User: The target is the bacterial large ribosomal subunit protein uL23: MEAHDIIIRPIITEKTMDGNTQKKYTFEVAKEATKIDVKRAVEAAFGVKVSKVNTLHVRGRLRRQGRYQGYTRSWKKAVVTLTEESRTIEFFESMV

The starting antibody Fv, numbered sequentially along each chain, is: VH: QVQLQQSGPELEKPGASVKISCKASGYTYTFQVFNWVKQSHGKSLEWIGLIVTYNGKTSYNQKFRGKATLTVDKSSSTAYMDLLSLTSEDSAVYFCARLNPPDSSFDYWGSGTPVTVSS VL: DIELTQSPAIMSASPGEKVTMTCSASSSVKYIHWYQQKSGTSPKRWIYDTSKLASGVPGRFSGSGSGNSYSLTISSVEAEDDATYYCQQFSNAIHTFGSGTKVEIK

Backbone model:
């Protein structure tokens, strides 16, 4: 599984960017990706060193728009923690 | 290998609008950050703004707010810039560039799109 | 917004000379990137993260600096180095370019 198939998108919100000061970055990842897959993909994609990966399933949420309602899709979230020696990802640090 | 293909030269009249494009090809992540840069003849580089592909988030140089509008088509990896209410001051070469997220440098540049505004 | 001031605006050099150009920031920045642009062409990434050479950049180029003051040095200029060099920074979601240093090789 190639790195571009594993990392779908970064999750950049005020909450997730608070974790960046602790060298933590949040991504949506492929549902079938293992923690090892995510670690390798992030290291290859960003030239960083990963100490750990925490994953969780994000359940779809109920949404209403006018008379219509439905659930958003479920997805897999990964919180990636870098080693103390690792460089940061400057774009994510600066977009806060 | 990554390439940025920009649309061709534009010749427009004052007051018109123009939309120019920048298509990324080659082996890339679905996450990309396109940047646009203006260079008037004989002048330095001016950063216009950026757009993030996955969510359409933008950041603009204050000078270009109201002048430039950035959009993206995720499915084709194509970024667009609309230049509004053209004047002769808008005559320039417009570059697109890809941001490299680890360092925020521009690692790949398009060949530029000349825009000429004449009466 | 952070302003980048490049100095000198124009310089001349003969092949073999050492040249140094500067990029001064109005506020402290973490990194400076440098781009080379030859007349009629697109800029190319030249030096990034202050001191790292982009792929294919000759070893005669070096970058240094920190805080407010950064420099690009060519240890022994060659004719192909005739170009304009721009510094760049990124902070608070805003990119800024310097005005450029044009190097003319005699």
């Amino acid at each position: 599984m190639e790195a571009h198939d594993i990392i779908i998108r970064p999750i950049i919100t005020e909450k997730t960017m608070d974790g960046n000061t602790q060298k933590k970055y949040t991504f949506e990842v492929a549902k079938e990706a293992t923690k090892i897959d995510v670690k390798r993909a992030v290291e290859a994609a960003f030239g960083v060193k990963v100490s750990k990966v925490n994953t969780l399933h994000v359940r779809g949420r109920l949404r209403r728009q006018g008379r219509y309602q439905g659930y958003t899709r479920s997805w897999k979230k990964a919180v990636v923690t870098l080693t103390e020696e690792s460089r940061t990802i400057e774009f994510f640090e600066s977009m806060v | 290998q990554v390439q940025l293909q920009q649309s061709g030269p534009e010749l427009e009249k004052p007051g018109a609008s123009v939309k120019i494009s920048c298509k990324a090809s080659g082996y890339t992540y679905t996450f990309q950050v396109f940047n646009w840069v203006k260079q008037s003849h004989g002048k330095s580089l001016e950063w216009i703004g950026l757009i993030v592909t996955y969510n359409g988030k933008t950041s603009y140089n204050q000078k270009f707010r109201g002048k430039a509008t950035l959009t993206v088509d995720k499915s084709s990896s194509t970024a667009y810039m609309d230049l509004l209410s053209l004047t002769s001051e808008d005559s320039a070469v417009y570059f697109c560039a890809r941001l490299n997220p680890p360092d925020s440098s521009f690692d790949y540049w398009g060949s530029g799109t000349p825009v000429t505004v004449s009466s | 917004d952070i302003e980048l001031t490049q100095s000198p605006a124009i310089m001349s050099a003969s092949p073999g000379e050492k040249v140094t150009m500067t990029c001064s920031a109005s506020s402290s920045v973490k990194y400076i990137h440098w781009y080379q642009q030859k007349s009629g062409t697109s800029p190319k990434r030249w030096i990034y993260d202050t001191s790292k050479l982009a792929s294919g950049v000759p070893g005669r180029f070096s970058g240094s600096g920190s805080g407010n003051s950064y420099s690009l040095t060519i240890s022994s200029v060659e004719a192909e180095d005739d170009a304009t060099y721009y510094c760049q920074q990124f902070s608070n979601a805003i990119h800024t370019f310097g005005s450029g240093t044009k190097v003319e090789i005699k």

Expert: Every structure and outcome here is a computational prediction, and none comes from an assay.

User: What does light D49Y do?

Expert: It is expected to hurt. Light D49, in CDR-L2, forms a salt bridge with the target's R87, which a neutral tyrosine cannot do. The variant's pose is uncertain, but losing that charge pairing is a plausible cause, especially with positive light K52 also near R87. The starting design remains the template, the best so far.

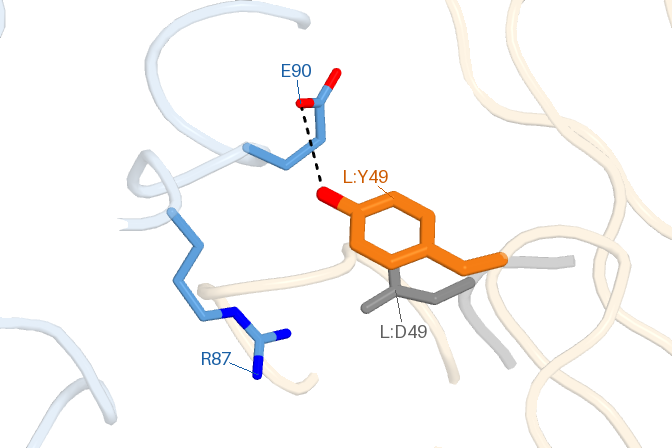
Light D49Y near target R87 and E90, with the old side chain gray, the new one orange and target residues blue. Dashes in these pictures mark polar contacts in a single prediction; the discussion ignores those that don't recur across predictions.

User: And heavy Y54R?

Expert: This variant is far less likely to bind, by the model. In CDR-H2, heavy Y54 lies against target P10 and I12 and hydrogen-bonds to their backbone. The arginine variant cannot be placed reliably; a flexible, charged chain probably suits this nonpolar patch less than a ring does.

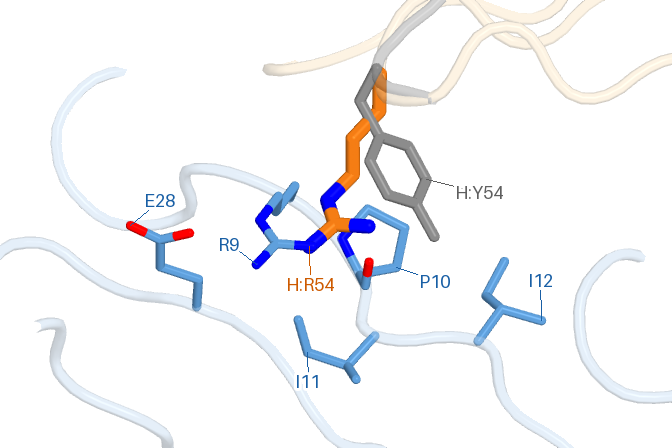
Heavy Y54R laid onto the earlier pose, with target R9, P10, I11 and I12.

User: How does heavy S104M fare?

Expert: It is inferior by the score. Heavy S104, in CDR-H3, hydrogen-bonds to the backbone of target F91. Methionine is bulkier and lacks the hydroxyl, which may explain the result, though its own contacts are uncertain.

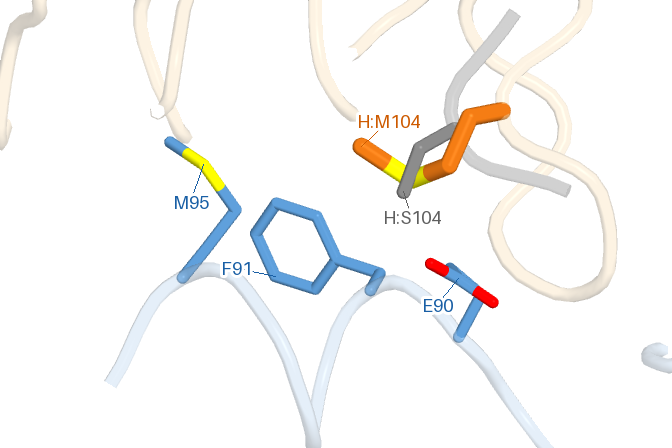
Heavy S104M with target E90, F91 and M95.

User: What about heavy D103G?

Expert: It is predicted to stabilize the complex greatly, and becomes the template. This CDR-H3 aspartate only grazes target R87 and E90, and glycine just brushes those and F91. The pose shifts, however. Heavy F31 gains target I7 and F46 while leaving F92, heavy V52 moves from F91 to M95, and heavy P101 loses a backbone hydrogen bond with F91. Glycine may let the loop settle differently, or relieve repulsion from E90.

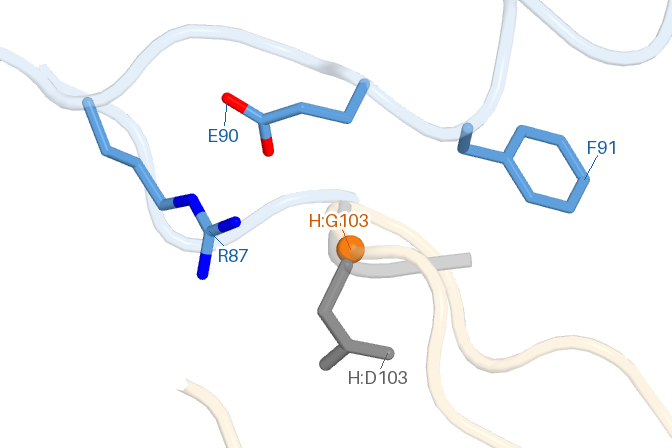
Heavy D103G with target R87, E90 and F91.

User: What happens with heavy L99F?

Expert: The substitution is expected to hurt badly. Leucine and phenylalanine both contact target F91 from this CDR-H3 position. Light Y31 gains contact with R87, but heavy F31 loses I7, heavy V52 loses M95, and a backbone hydrogen bond between heavy P102 and F91 disappears. The larger ring seems to disturb the surrounding fit.

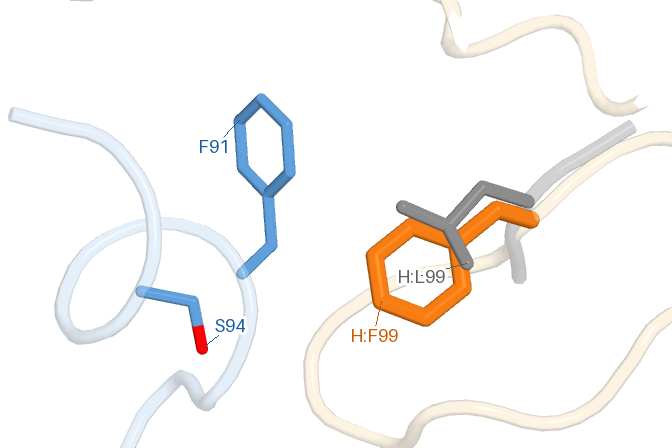
Heavy L99F with target F91 and S94.

User: And heavy P101Y?

Expert: The variant is more likely to bind, by the model, so the template now carries heavy P101Y/D103G. Proline at this CDR-H3 position touches target F46 and F91; tyrosine keeps both and reaches I89 and F92. Heavy L50 and V52 also pick up F91, while heavy F31 trades it for A45. Heavy V52 gives up M95, and heavy P102 gives up I89. A broad ring probably covers this hydrophobic cluster better.

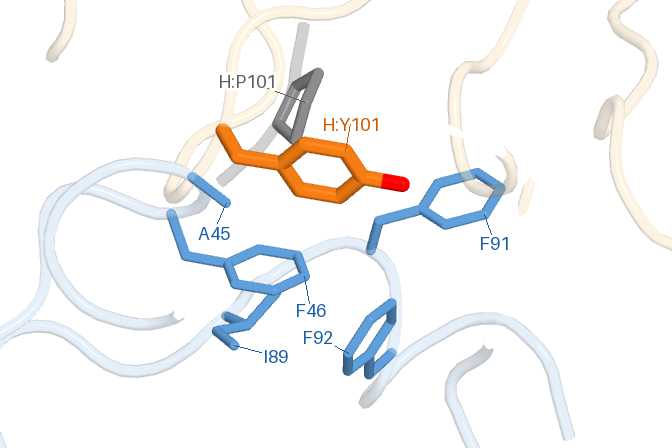
Heavy P101Y with target A45, F46, I89, F91 and F92.

User: What does heavy S104D do?

Expert: It is predicted to destabilize the complex severely. In the current template, heavy S104 hydrogen-bonds to target E90. The variant has no dependable pose, but aspartate would put a negative charge beside that glutamate. Together with the methionine result, this suggests a need for a small, neutral hydrogen-bond donor.

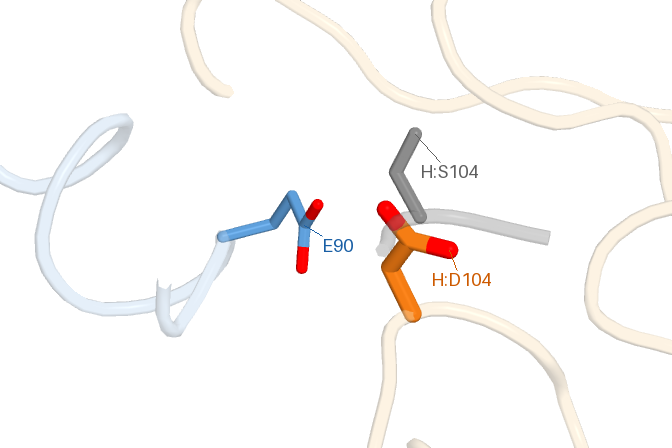
Heavy S104D with target E90.

User: How about heavy P102A?

Expert: It is far inferior by the score. Heavy P102, in CDR-H3, rests against target F46, G47 and R87, and its backbone hydrogen-bonds with that of E90. Alanine keeps F46 and makes a backbone hydrogen bond to R87, but loses G47 and the E90 bond. Contacts reshuffle elsewhere, with heavy Y101 losing I89. Proline's ring probably supplies both contact surface and a defined loop shape.

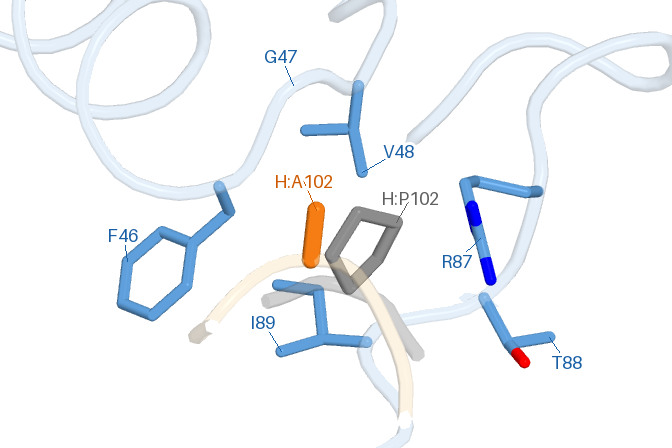
Heavy P102A with target F46, G47, R87 and I89.

User: And heavy P102R?

Expert: This one is much less likely to bind, by the model. Arginine touches target F46 and hydrogen-bonds to the backbone of A44, but gives up proline's contacts with G47, R87 and E90. Heavy Y29 also loses A3. With both a smaller and a larger residue faring poorly, proline's particular geometry appears to matter.

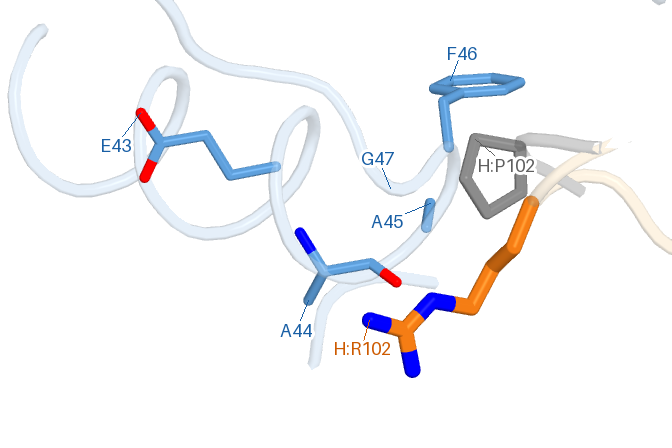
Heavy P102R, with the old binder laid onto the new pose, near target A44, F46 and G47.

User: What comes of heavy Y101R?

Expert: It is expected to hurt. Arginine retains target F46 and F91 and adds a hydrogen bond to the backbone of A45, but loses tyrosine's contacts with I89 and F92. Heavy L50 and V52 also leave F91. The new bond apparently cannot make up for the lost hydrophobic coverage.

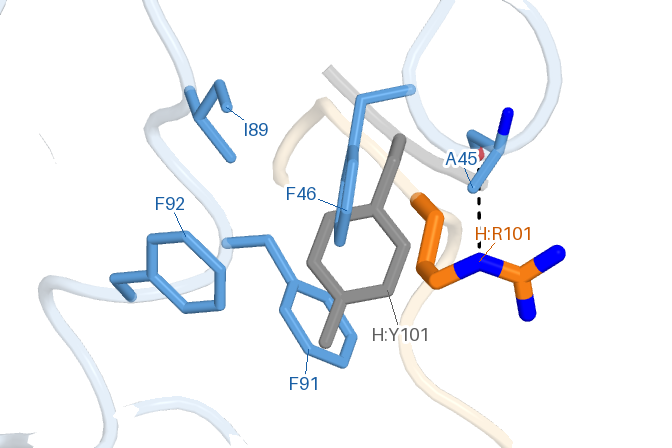
Heavy Y101R with target A45, F46, I89, F91 and F92.

User: What about heavy V33Q?

Expert: It is predicted to destabilize the complex. Glutamine touches target F91 from CDR-H1 just as valine does, but heavy L99 loses F91 and heavy Y101 loses F92. A longer, polar side chain may unsettle the nonpolar residues gathered around F91.

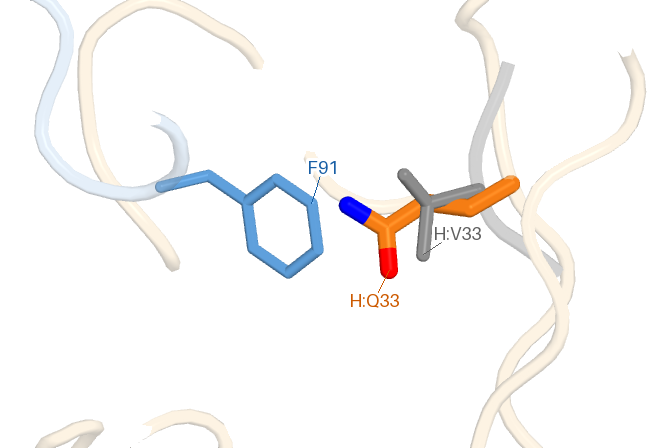
Heavy V33Q with target F91.

User: How does light Y31N do?

Expert: By the score, it is far inferior. Light Y31, in CDR-L1, hydrogen-bonds to target R87 and lies against both R87 and E90. Asparagine is probably too short to do the same, although the variant's placement is too uncertain to confirm that.

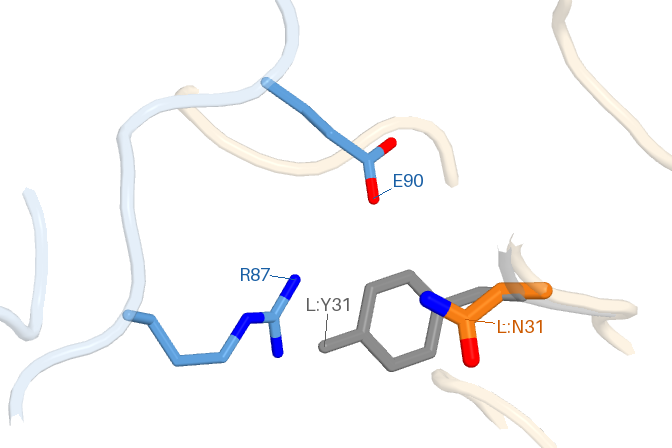
Light Y31N laid onto the earlier pose, with target R87 and E90.

User: And heavy Y101Q?

Expert: It is expected to hurt substantially. Of tyrosine's target partners, glutamine keeps only F46, losing I89, F91 and F92. Despite some new contacts elsewhere, light Y31 also loses its hydrogen bond to R87. Glutamine covers less of the cluster than arginine and fares worse, supporting the idea that nonpolar reach matters here.

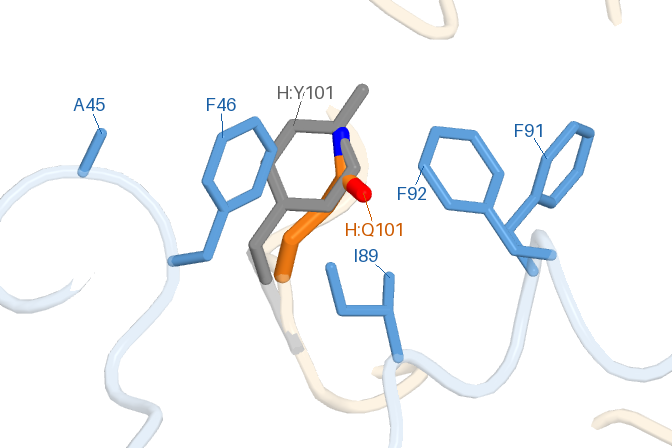
Heavy Y101Q with target A45, F46, I89, F91 and F92.

User: What does light A93S do?

Expert: Predicted binding is about unchanged, and the template keeps alanine. Light A93, in CDR-L3, makes only faint contact with target S94 and M95. Serine adds a hydrogen bond to the backbone of S94, which may do little more than replace one with water.

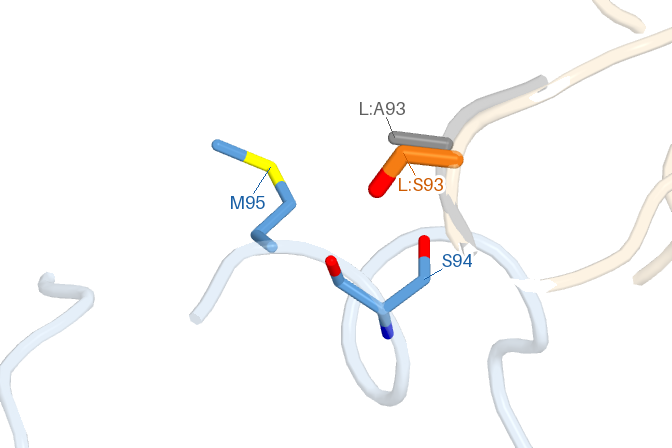
Light A93S with target S94 and M95.

User: How about light Y31F?

Expert: The model makes it far less likely to bind. Phenylalanine keeps the ring but lacks the hydroxyl available for tyrosine's hydrogen bond to target R87. No reliable pose emerges, but this and the asparagine result suggest that the position needs a polar tip at tyrosine's reach.

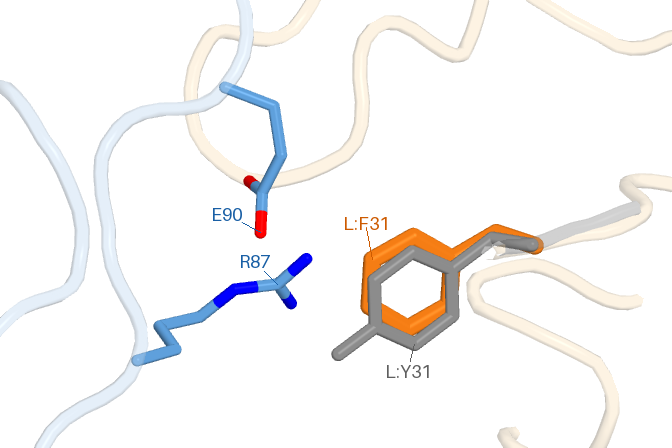
Light Y31F with target R87 and E90.

User: And light F90W?

Expert: It is predicted to destabilize the complex strongly. Light F90, in CDR-L3, sits against target F91 and S94. Tryptophan's larger ring system may not fit there, though the variant's pose is too doubtful to show a clash.

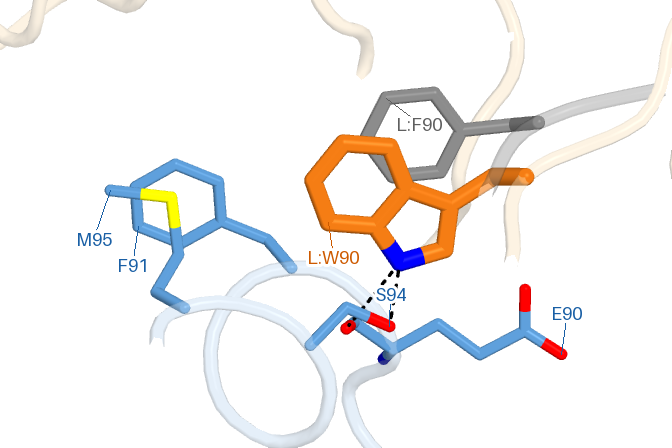
Light F90W with target E90, F91, S94 and M95.

User: Which design is best overall?

Expert: The one carrying heavy P101Y/D103G, which is far more likely to bind than the start, by the model, and has a confidently predicted interface. Its sequence is: VH: QVQLQQSGPELEKPGASVKISCKASGYTYTFQVFNWVKQSHGKSLEWIGLIVTYNGKTSYNQKFRGKATLTVDKSSSTAYMDLLSLTSEDSAVYFCARLNYPGSSFDYWGSGTPVTVSS VL: DIELTQSPAIMSASPGEKVTMTCSASSSVKYIHWYQQKSGTSPKRWIYDTSKLASGVPGRFSGSGSGNSYSLTISSVEAEDDATYYCQQFSNAIHTFGSGTKVEIK

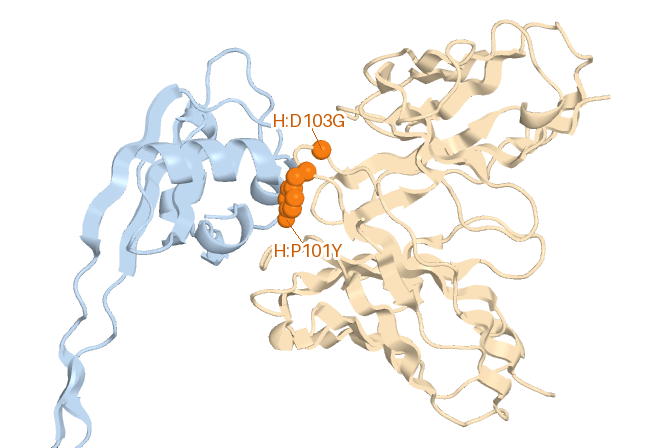
The whole final complex, with the target pale blue, the binder pale orange and the side chains at heavy P101Y/D103G as orange spheres.

User: What does this target want from a binder?

Expert: The predictions favor close hydrophobic coverage of target F46, I89, F91 and F92. Tyrosine at heavy 101 spans all four, while heavy V33, L50, V52 and L99 and light F90 surround F91. In CDR-H3, they also favor proline at heavy 102 and glycine at heavy 103.

Around target R87 and E90, they favor specific polar partners: aspartate at light 49 for the salt bridge, tyrosine at light 31 and serine at heavy 104 for hydrogen bonds. Tyrosine at heavy 54 covers target R9 and P10, and heavy Y27, Y29, T30 and F31, none of them varied here, also contact the target's N-terminal stretch.

The predictions argue against larger rings at heavy 99 or light 90, polar replacements at heavy 33 or 101, arginine at heavy 54 or 102, and acidic side chains next to E90. An added hydrogen bond is not enough on its own, particularly when it costs hydrophobic contact.